Edits to an antibody Fv against holo-[acyl-carrier-protein] synthase

Target, holo-[acyl-carrier-protein] synthase from Eggerthellaceae (residues unprefixed): MIKGIGVDLASISETKDAIDGDPVFERYAFTQRERSYARSRGKAEEHFAVMLALKEAVTKALAPAAGKDVFDTKDIEVLHTAAGAPFVADTPSFSAFLAAHGIESVHVSATHEGEYACGIAVAEGPADNL

Starting Fv (heavy chain H: and light chain L:, each numbered sequentially): VH: EVQLQESGPSLVKPSQTLSLTCSVTGDSITRYVWSWIRKFPGNKLEYMGYISSSGRTYYHPSLKSRISITRDTSKNQYYLQLNSVTTEDTATYYCARYPQDYWGQGTSVTVSS VL: DIVLTQSPATLSVTPGDSVSLSCRASQSVSSFLHWYQQKSHESPRLLIKYASQLQSGIPSRFSGSGSGTDFTLSINSVETEDFGMYFCQQAYLKPYTFGGGTKLEIK

Co-folded model of the target and the binder:
Amino acid sequence: MIKGIGVDLASISETKDAIDGDPVFERYAFTQRERSYARSRGKAEEHFAVMLALKEAVTKALAPAAGKDVFDTKDIEVLHTAAGAPFVADTPSFSAFLAAHGIESVHVSATHEGEYACGIAVAEGPADNL
Amino acid sequence: EVQLQESGPSLVKPSQTLSLTCSVTGDSITRYVWSWIRKFPGNKLEYMGYISSSGRTYYHPSLKSRISITRDTSKNQYYLQLNSVTTEDTATYYCARYPQDYWGQGTSVTVSS
Amino acid sequence: DIVLTQSPATLSVTPGDSVSLSCRASQSVSSFLHWYQQKSHESPRLLIKYASQLQSGIPSRFSGSGSGTDFTLSINSVETEDFGMYFCQQAYLKPYTFGGGTKLEIK
């Protein structure tokens, strides 16, 4: 059963401005693995923008089930398969948060075109007992 | 150590252009992002806009028709120009380095006849 | 525009008290929320960035918490130099906006 859906847009140029404006932002907003992935490629700001959009989309997808509880966006770690498809890392803290709110899995997809990156997330889990 | 200092007129007549300079020492304005922020009477703060490390600008939508932020990298200065001012533009104006970890001392600007 | 509502508007305390200042956003700002202190006749000073990250040179009695819409600035054992205005600011969605402020004053 779908527990929530989230979508978010991130501006690529605004993401670049944030990274250029505060050296701490990149280390705060992204894990080492996320930074390594984005920086190993051309146009790192596009990859960072995709990751921001995905983190926000995941947060929105969790919100219907989580109520007022919020998982820190830095700790929503976006990794990639060998084929380049994004997924959310199954970290202990993230898995515990999902379990506490009746969510079994989170699925993500992203794209970018021109100025924007777009992320979508779907949270799914068991059917509700009405 | 990064220091910012605003300079410009303290009194401007309505319909005129307000022009302020931010002088930066201790770092290059070709790095980071450089902001203009104002504080109205009554403790209301407004983020007016910025100029990025590459010279790209952002302006608050309500000001977009009247505001210009520019820089002179050879002088390590960046500038605020606000056209067609009214008494509602009376405020203390601050330059600051994004995310606002360094601020100038502020310059009080009064718009009156 | 994202509205930041700070409460209380004024907080009167005795030095040594521990206090919490609230900032509530009209929609999620994730963790992109900063806290500033402004004393009379001074420029604002950054205390906390990204909701919880203590700025270099700020005393450890200051801390921040929250994510999404509800944020708190905490001061453990208020000192006389701590009173003044406190503002929150979101840097998530343009236009960036500030809260209306909380005045911390000595009782």

All structures and outcomes were predicted rather than measured, and real binding may differ.

Round 1. L:Y92K replaced a CDR-L3 tyrosine that lay against target Glu56. With this edit, the binder likely ranked above the starting sequence, and it became the parent sequence for the next round. L:Lys92 stayed against Glu56 and added a salt bridge to it. The charge pairing probably outweighed the contacts lost elsewhere, with Gly21, Val24 and Thr73.

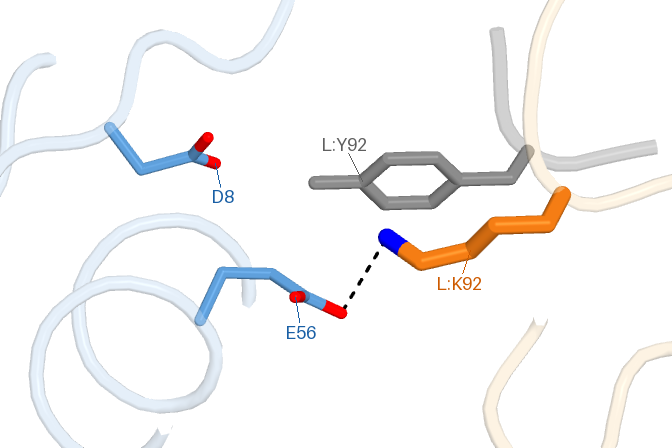
L:Y92K near target Asp8 and Glu56, with the old side chain gray, the new one orange and target residues blue. Here and below, any dashes link polar atoms that lie close in one sampled model; the description keeps to bonds found in a majority of the models.

Round 2. H:Y32W+H:R56A changed a CDR-H1 tyrosine resting on Pro23 and a CDR-H2 arginine that touched Ser13 and formed a salt bridge with Asp17. Against the target, the variant was predicted to perform far worse than the parent sequence. No reliable pose emerged. Losing the salt bridge was a plausible cause, but the bulkier tryptophan could also have contributed.

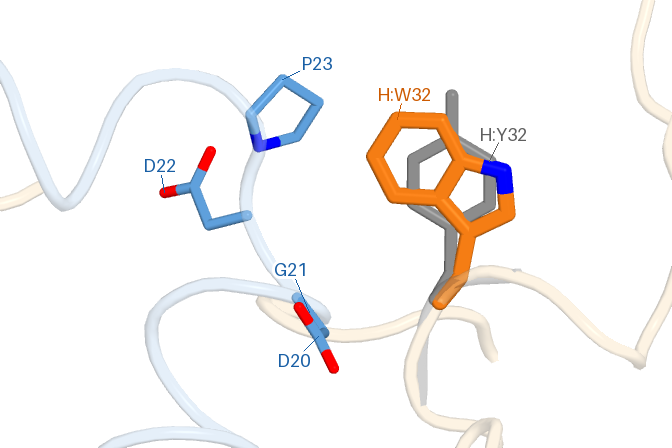
H:Y32W, laid onto the earlier design's pose, with target Asp20, Gly21, Asp22 and Pro23.

Round 3. H:R56D reversed the charge of the same arginine, beside Ser13 and Asp17. Per the model, the edit probably lowered affinity sharply, and it was discarded. The Fv could not be placed with confidence. In the earlier pose, an aspartate would have faced Asp17, presumably turning attraction into repulsion.

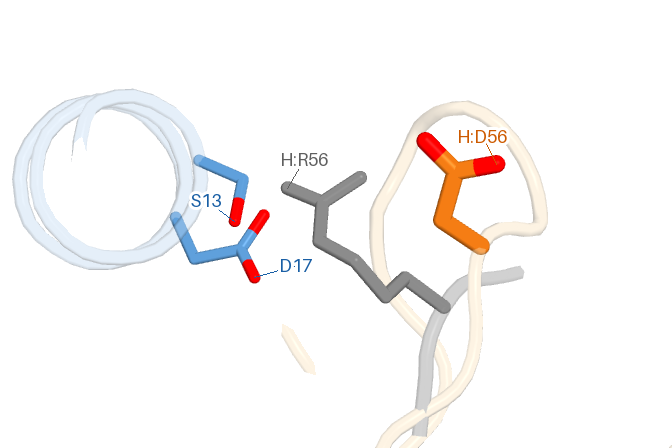
H:R56D with target Ser13 and Asp17.

Round 4. H:Y50L replaced a CDR-H2 tyrosine that lay against Asp17 and hydrogen-bonded to it. The variant was predicted to be a much worse binder than the parent sequence. Its position on the target was uncertain. Leucine has neither the hydroxyl nor the flat ring of tyrosine, so it probably could not hold Asp17 in the same way.

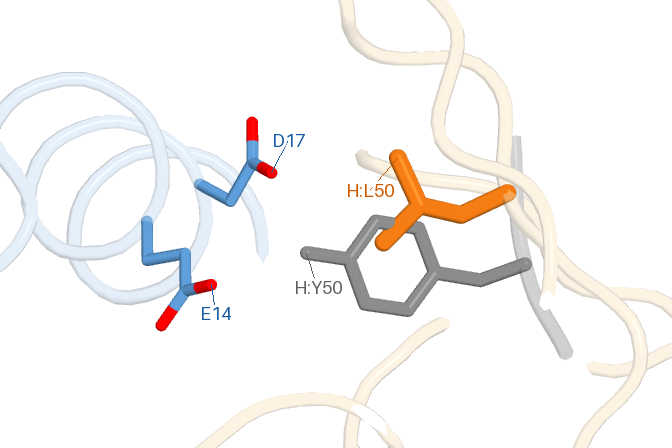
H:Y50L with target Glu14 and Asp17.

Round 5. H:S52R put a long, positive side chain in place of a CDR-H2 serine that only grazed Asp17. As far as predicted binding went, the edit was strongly detrimental and was dropped. There was no dependable pose to interpret. Although arginine suited the nearby acidic residues in charge, it may have been too large for this position.

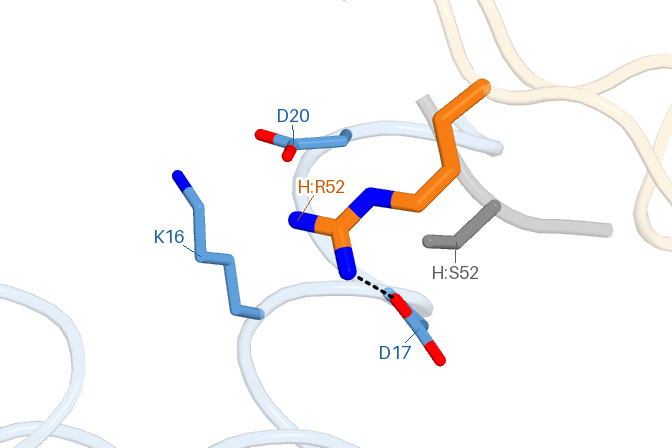
H:S52R with target Lys16, Asp17 and Asp20.

Round 6. H:P99A changed a CDR-H3 proline that rested against Asp22. With the edit applied, binding was presumably enhanced in the model, and the variant became the parent sequence. H:Ala99 kept that contact, while H:Tyr98 gained contact with Ala18 and Asp22, and H:Val33 with Asp20. L:Tyr50 no longer lay against Asp22. Removing the backbone constraint of proline may have let the loop settle closer to the target.

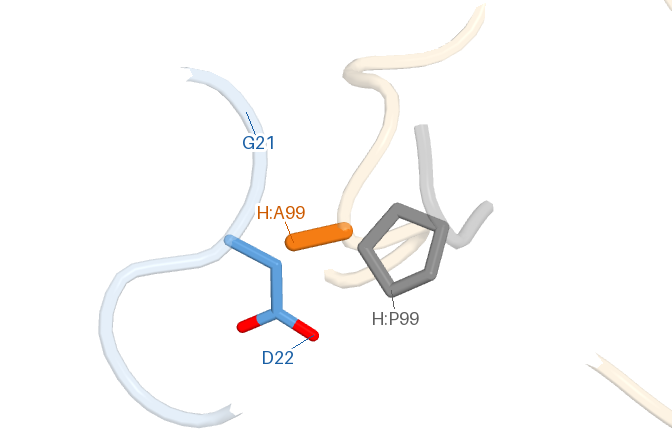
H:P99A with target Gly21 and Asp22.

Round 7. H:Y50H substituted a smaller polar ring for the tyrosine hydrogen-bonded to Asp17. With this edit, the binder was expected to rank far below the parent sequence. H:His50 scarcely reached Asp17, and the recently gained contacts of H:Val33 with Asp20 and H:Tyr98 with Ala18 disappeared. Together with round 4, this suggested that the position needed the reach of tyrosine.

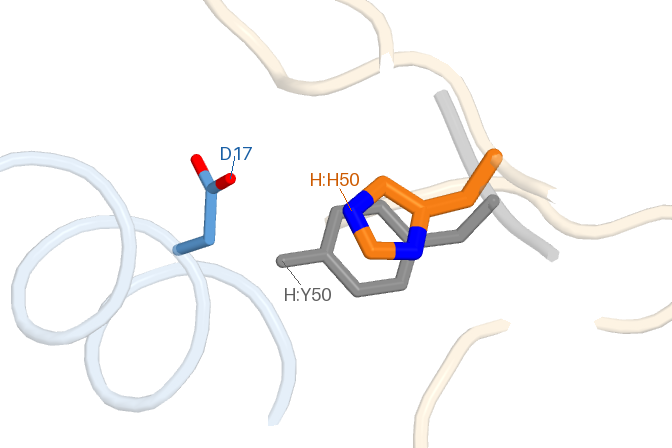
H:Y50H with target Asp17.

Round 8. H:S52R+L:S30Y enlarged the serine near Asp17 and a CDR-L1 serine that, in this parent, hydrogen-bonded to Thr73. In the prediction, the variant performed far worse than the parent sequence. The pose shifted. H:Arg52 formed salt bridges with Asp17 and Asp20 but approached the positive Lys16, while L:Tyr30 hydrogen-bonded to Asp8 and leaned on Glu56. L:Lys94 gained a salt bridge to Asp17, but H:Ser53 lost its bond to Asp20 and H:Arg56 left Ser13. The new contacts apparently did not repay the displacement. Given round 5, H:S52R could have sufficed for the decline, leaving the effect of L:S30Y unknown.

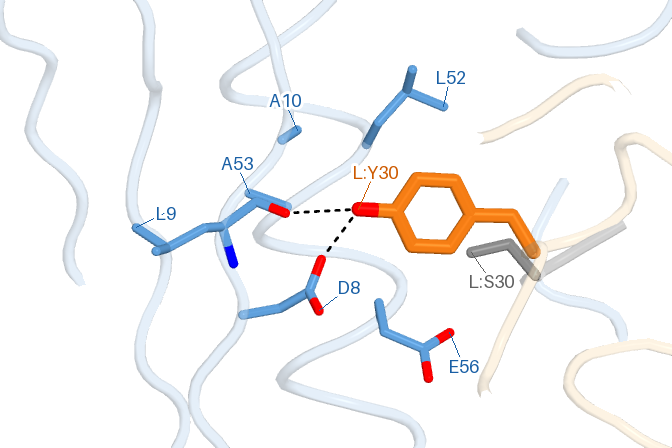
L:S30Y, with the old binder laid onto the new pose, among target Asp8, Leu9, Ala10, Leu52, Ala53 and Glu56.

Round 9. H:Y32N+L:Q53L altered peripheral residues: the CDR-H1 tyrosine now only brushed Asp20, and the CDR-L2 glutamine lightly touched Val24 and Tyr28. Per the model, the pair probably boosted affinity, and both edits were carried forward. H:Asn32 made marginal contact with Asp20 and Gly21, as did L:Leu53 with Val24. Leucine may have suited that nonpolar surface, but the contacts did not explain the gain.

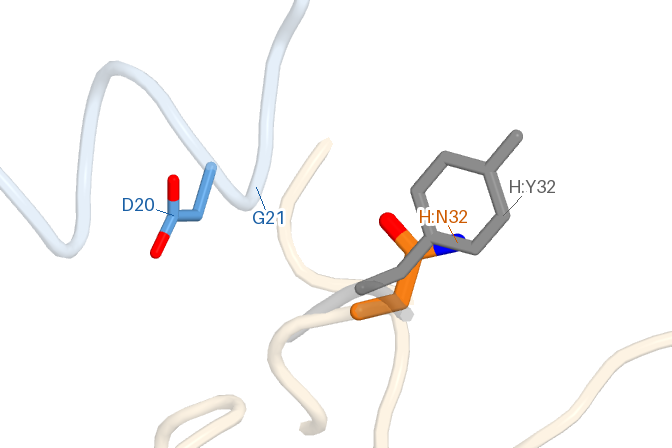
H:Y32N with target Asp20 and Gly21.

Round 10. L:L93P changed a CDR-L3 leucine with no consistent target contact. The variant was computed to be about as good a binder as the parent sequence, which was retained. Proline made no lasting contact either, which probably explained the tolerance.

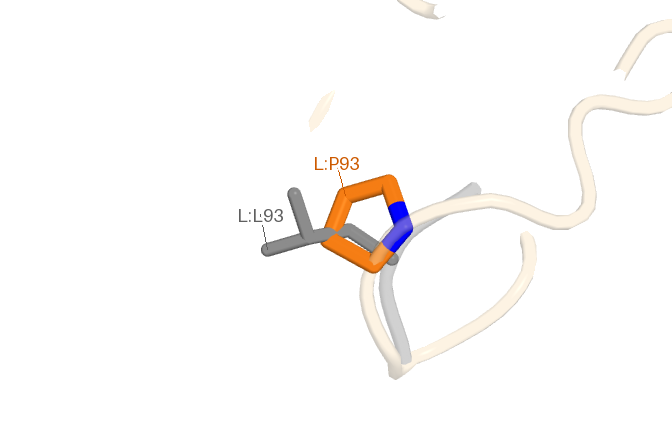
L:L93P, with no target residue close enough to be drawn.

Round 11. H:S53Y+L:S30I replaced a CDR-H2 serine hydrogen-bonded to Asp20 and the CDR-L1 serine, by then only grazing Asp72 and Thr73. For predicted binding, the pair was strongly detrimental and was not kept. H:Tyr53 lay against Lys16 and Asp20 and hydrogen-bonded to Lys16, whereas L:Ile30 hardly met Glu56 and Thr73. Hydrogen bonds from H:Arg56 to Ser13 and from L:Ser31 to Asp72 were lost. Added bulk at either site may have disturbed these neighbouring bonds.

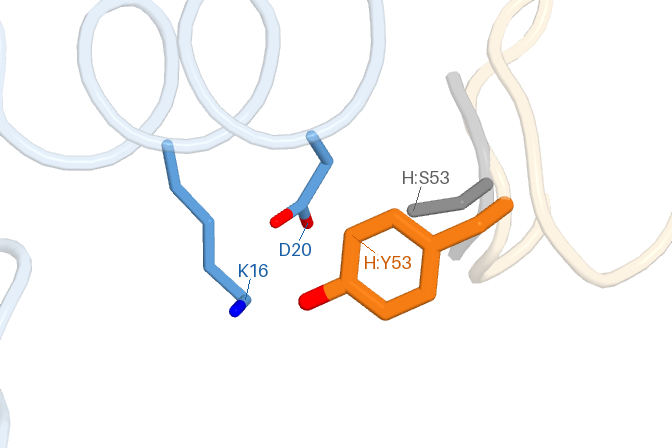
H:S53Y with target Lys16 and Asp20.

Round 12. H:R56Q+L:Y50L+L:K92Y replaced the arginine engaging Ser13 and Asp17, a CDR-L2 tyrosine, and the lysine paired with Glu56. That tyrosine hydrogen-bonded to Asp22 and covered Val24, Phe25 and Tyr28. With these edits applied, binding was expected to be greatly reduced, and the parent sequence stood. H:Gln56 merely brushed Ser13, L:Leu50 kept only Tyr28, and L:Tyr92 grazed Glu56. The lost salt bridges, hydrogen bonds and packing were plausible causes, but their shares could not be separated.

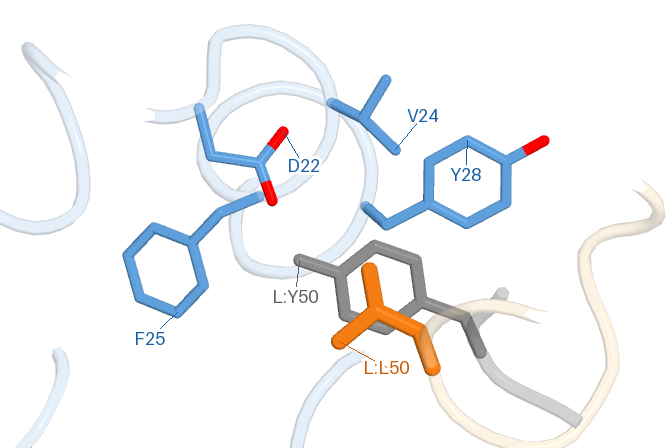
L:Y50L with target Asp22, Val24, Phe25 and Tyr28.

Round 13. H:S53G+L:S30D+L:S31H replaced three serines: H:Ser53 hydrogen-bonded to Asp20, L:Ser30 grazed Asp72 and Thr73, and its CDR-L1 neighbour L:Ser31 hydrogen-bonded to Tyr28 and Asp72. With these edits, the binder was predicted to rank above the parent sequence, which it replaced. H:Gly53 made no consistent contact. L:Asp30 lay against Asp72 and Thr73 and hydrogen-bonded to the side chain and backbone of Thr73, while L:His31 kept the bond to Asp72. L:Ser28 gained contact with Val70 and L:Phe32 with Ala29, and L:Tyr50 traded packing against Phe25 for Asp22. A closer CDR-L1 fit may have outweighed placing L:Asp30 near the like charges of Glu56 and Asp72, although no single edit could be credited.

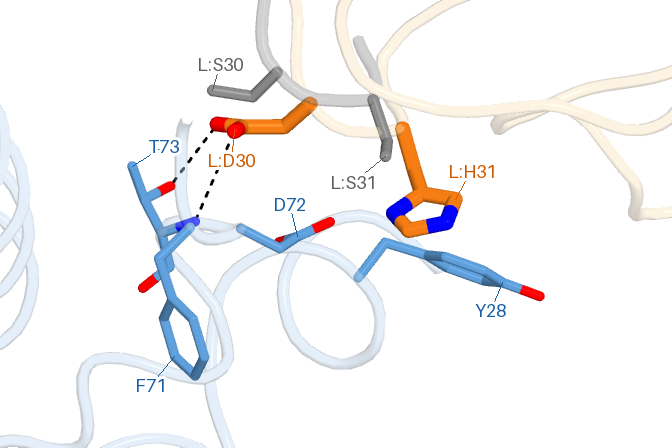
L:S30D+L:S31H with target Tyr28, Phe71, Asp72 and Thr73.

Round 14. H:Y50F+L:K94L removed the hydroxyl bonded to Asp17 and the CDR-L3 charge paired with Glu14. Against the target, the modelled variant performed far worse than the parent sequence. H:Phe50 and L:Leu94 still touched Asp17 and Glu14, respectively, but the hydrogen bond and salt bridge were gone. Nonpolar contact alone seemed insufficient at one or both of these acidic residues.

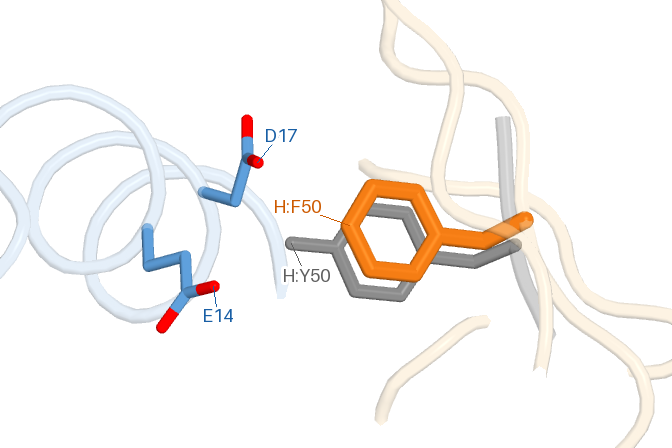
H:Y50F with target Glu14 and Asp17.

Round 15. H:Y58R+L:Y50R+L:K94R placed arginines at a CDR-H2 tyrosine grazing Glu14, the CDR-L2 tyrosine contacting Asp22, Val24 and Tyr28, and the lysine paired with Glu14. Per the model, the combination probably lowered affinity greatly, and it was rejected. No trustworthy pose was available to explain the result. Extra positive charge was apparently not enough on this acidic surface, and losing the L:Tyr50 ring may have contributed, as in round 12.

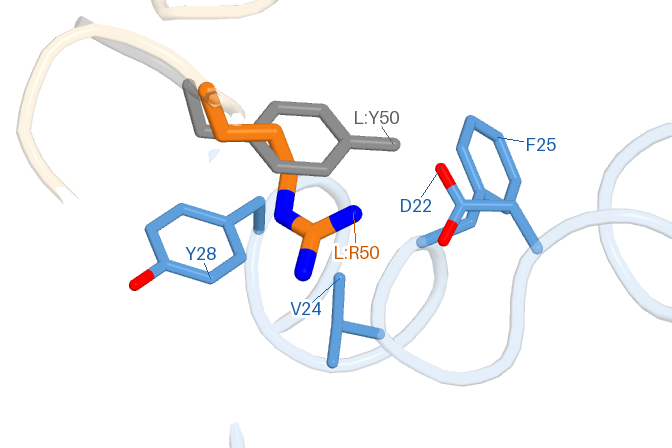
L:Y50R, laid onto the earlier design's pose, with target Asp22, Val24, Phe25 and Tyr28.

Round 16. L:S28K lengthened a CDR-L1 residue resting on Val70. The variant was predicted to be about as good a binder as the parent sequence and was not adopted. L:Lys28 touched Thr59 as well as Val70, and L:His31 gained contacts with Tyr28 and Asp72, but L:Asp30 lost its bond to the Thr73 backbone. The lysine formed no salt bridge, and the other changes may have cancelled out.

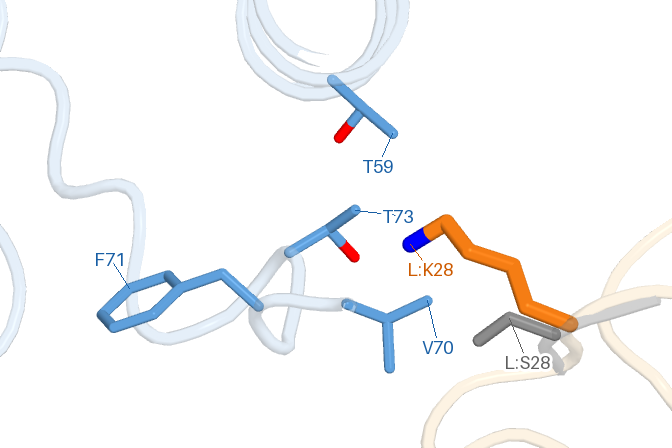
L:S28K with target Thr59, Val70, Phe71 and Thr73.

Round 17. H:N32Y restored the original tyrosine where asparagine lightly touched Asp20 and Gly21. With the edit applied, predicted binding was maintained, and the parent sequence stayed unchanged. Tyrosine made the same marginal contacts. This pointed to L:Q53L as the likelier source of the gain in round 9, although other positions had changed since.

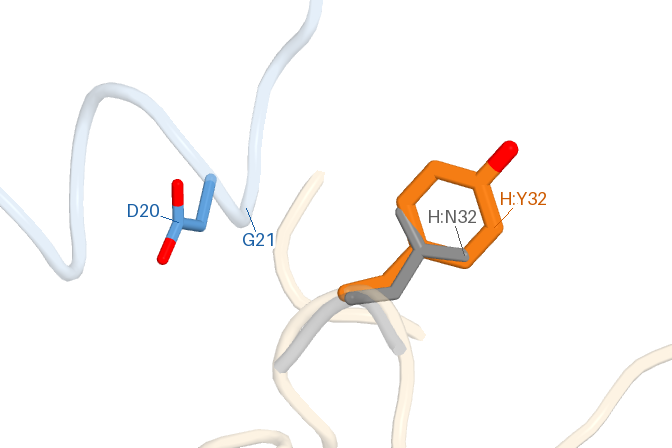
H:N32Y with target Asp20 and Gly21.

The best design came from round 13 and was predicted to be a far better binder than the start, with a confidently modelled interface. It carried H:Y32N+H:S53G+H:P99A+L:S30D+L:S31H+L:Q53L+L:Y92K.

Final sequence: VH: EVQLQESGPSLVKPSQTLSLTCSVTGDSITRNVWSWIRKFPGNKLEYMGYISGSGRTYYHPSLKSRISITRDTSKNQYYLQLNSVTTEDTATYYCARYAQDYWGQGTSVTVSS VL: DIVLTQSPATLSVTPGDSVSLSCRASQSVDHFLHWYQQKSHESPRLLIKYASLLQSGIPSRFSGSGSGTDFTLSINSVETEDFGMYFCQQAKLKPYTFGGGTKLEIK

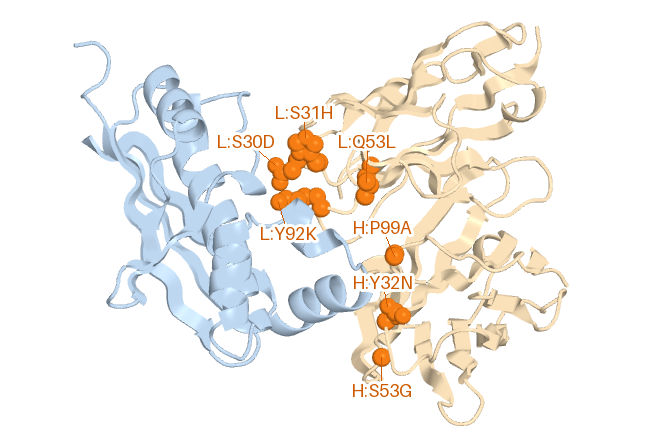
The final complex, with the target pale blue, the binder pale orange and side chains that differ from the start as orange spheres.

Overall, the predictions favored a binder that met the target's acidic residues with well-placed positive charges and hydrogen-bond donors. The clearest preference was at Asp17, for tyrosine at H:50 and arginine at H:56. Lysine at L:92 was favored opposite Glu56, while L:Lys94 paired with Glu14 and the unedited framework residue L:Lys49 with Asp22. Aromatic or nonpolar side chains at L:32, L:50 and L:53 covered the helical patch of Val24, Phe25, Tyr28 and Ala29, with L:Tyr50 also hydrogen-bonding to Asp22. Alanine was preferred to proline at H:99, beside the contacts of H:Tyr98 with Ala18, Gly21 and Asp22. Aspartate at L:30 and histidine at L:31, bonding to Thr73 and Asp72, were favored as a set with glycine at H:53.

The predictions argued against shortening H:Tyr50, reversing the charge at H:56 and placing arginine at H:52. Less directly, since the edits came in combination, they disfavored neutral residues at H:56 and L:94, loss of the L:Tyr50 ring, and bulky side chains at H:53 or L:30. The single edits at L:28, L:93 and H:32 made little difference to predicted binding.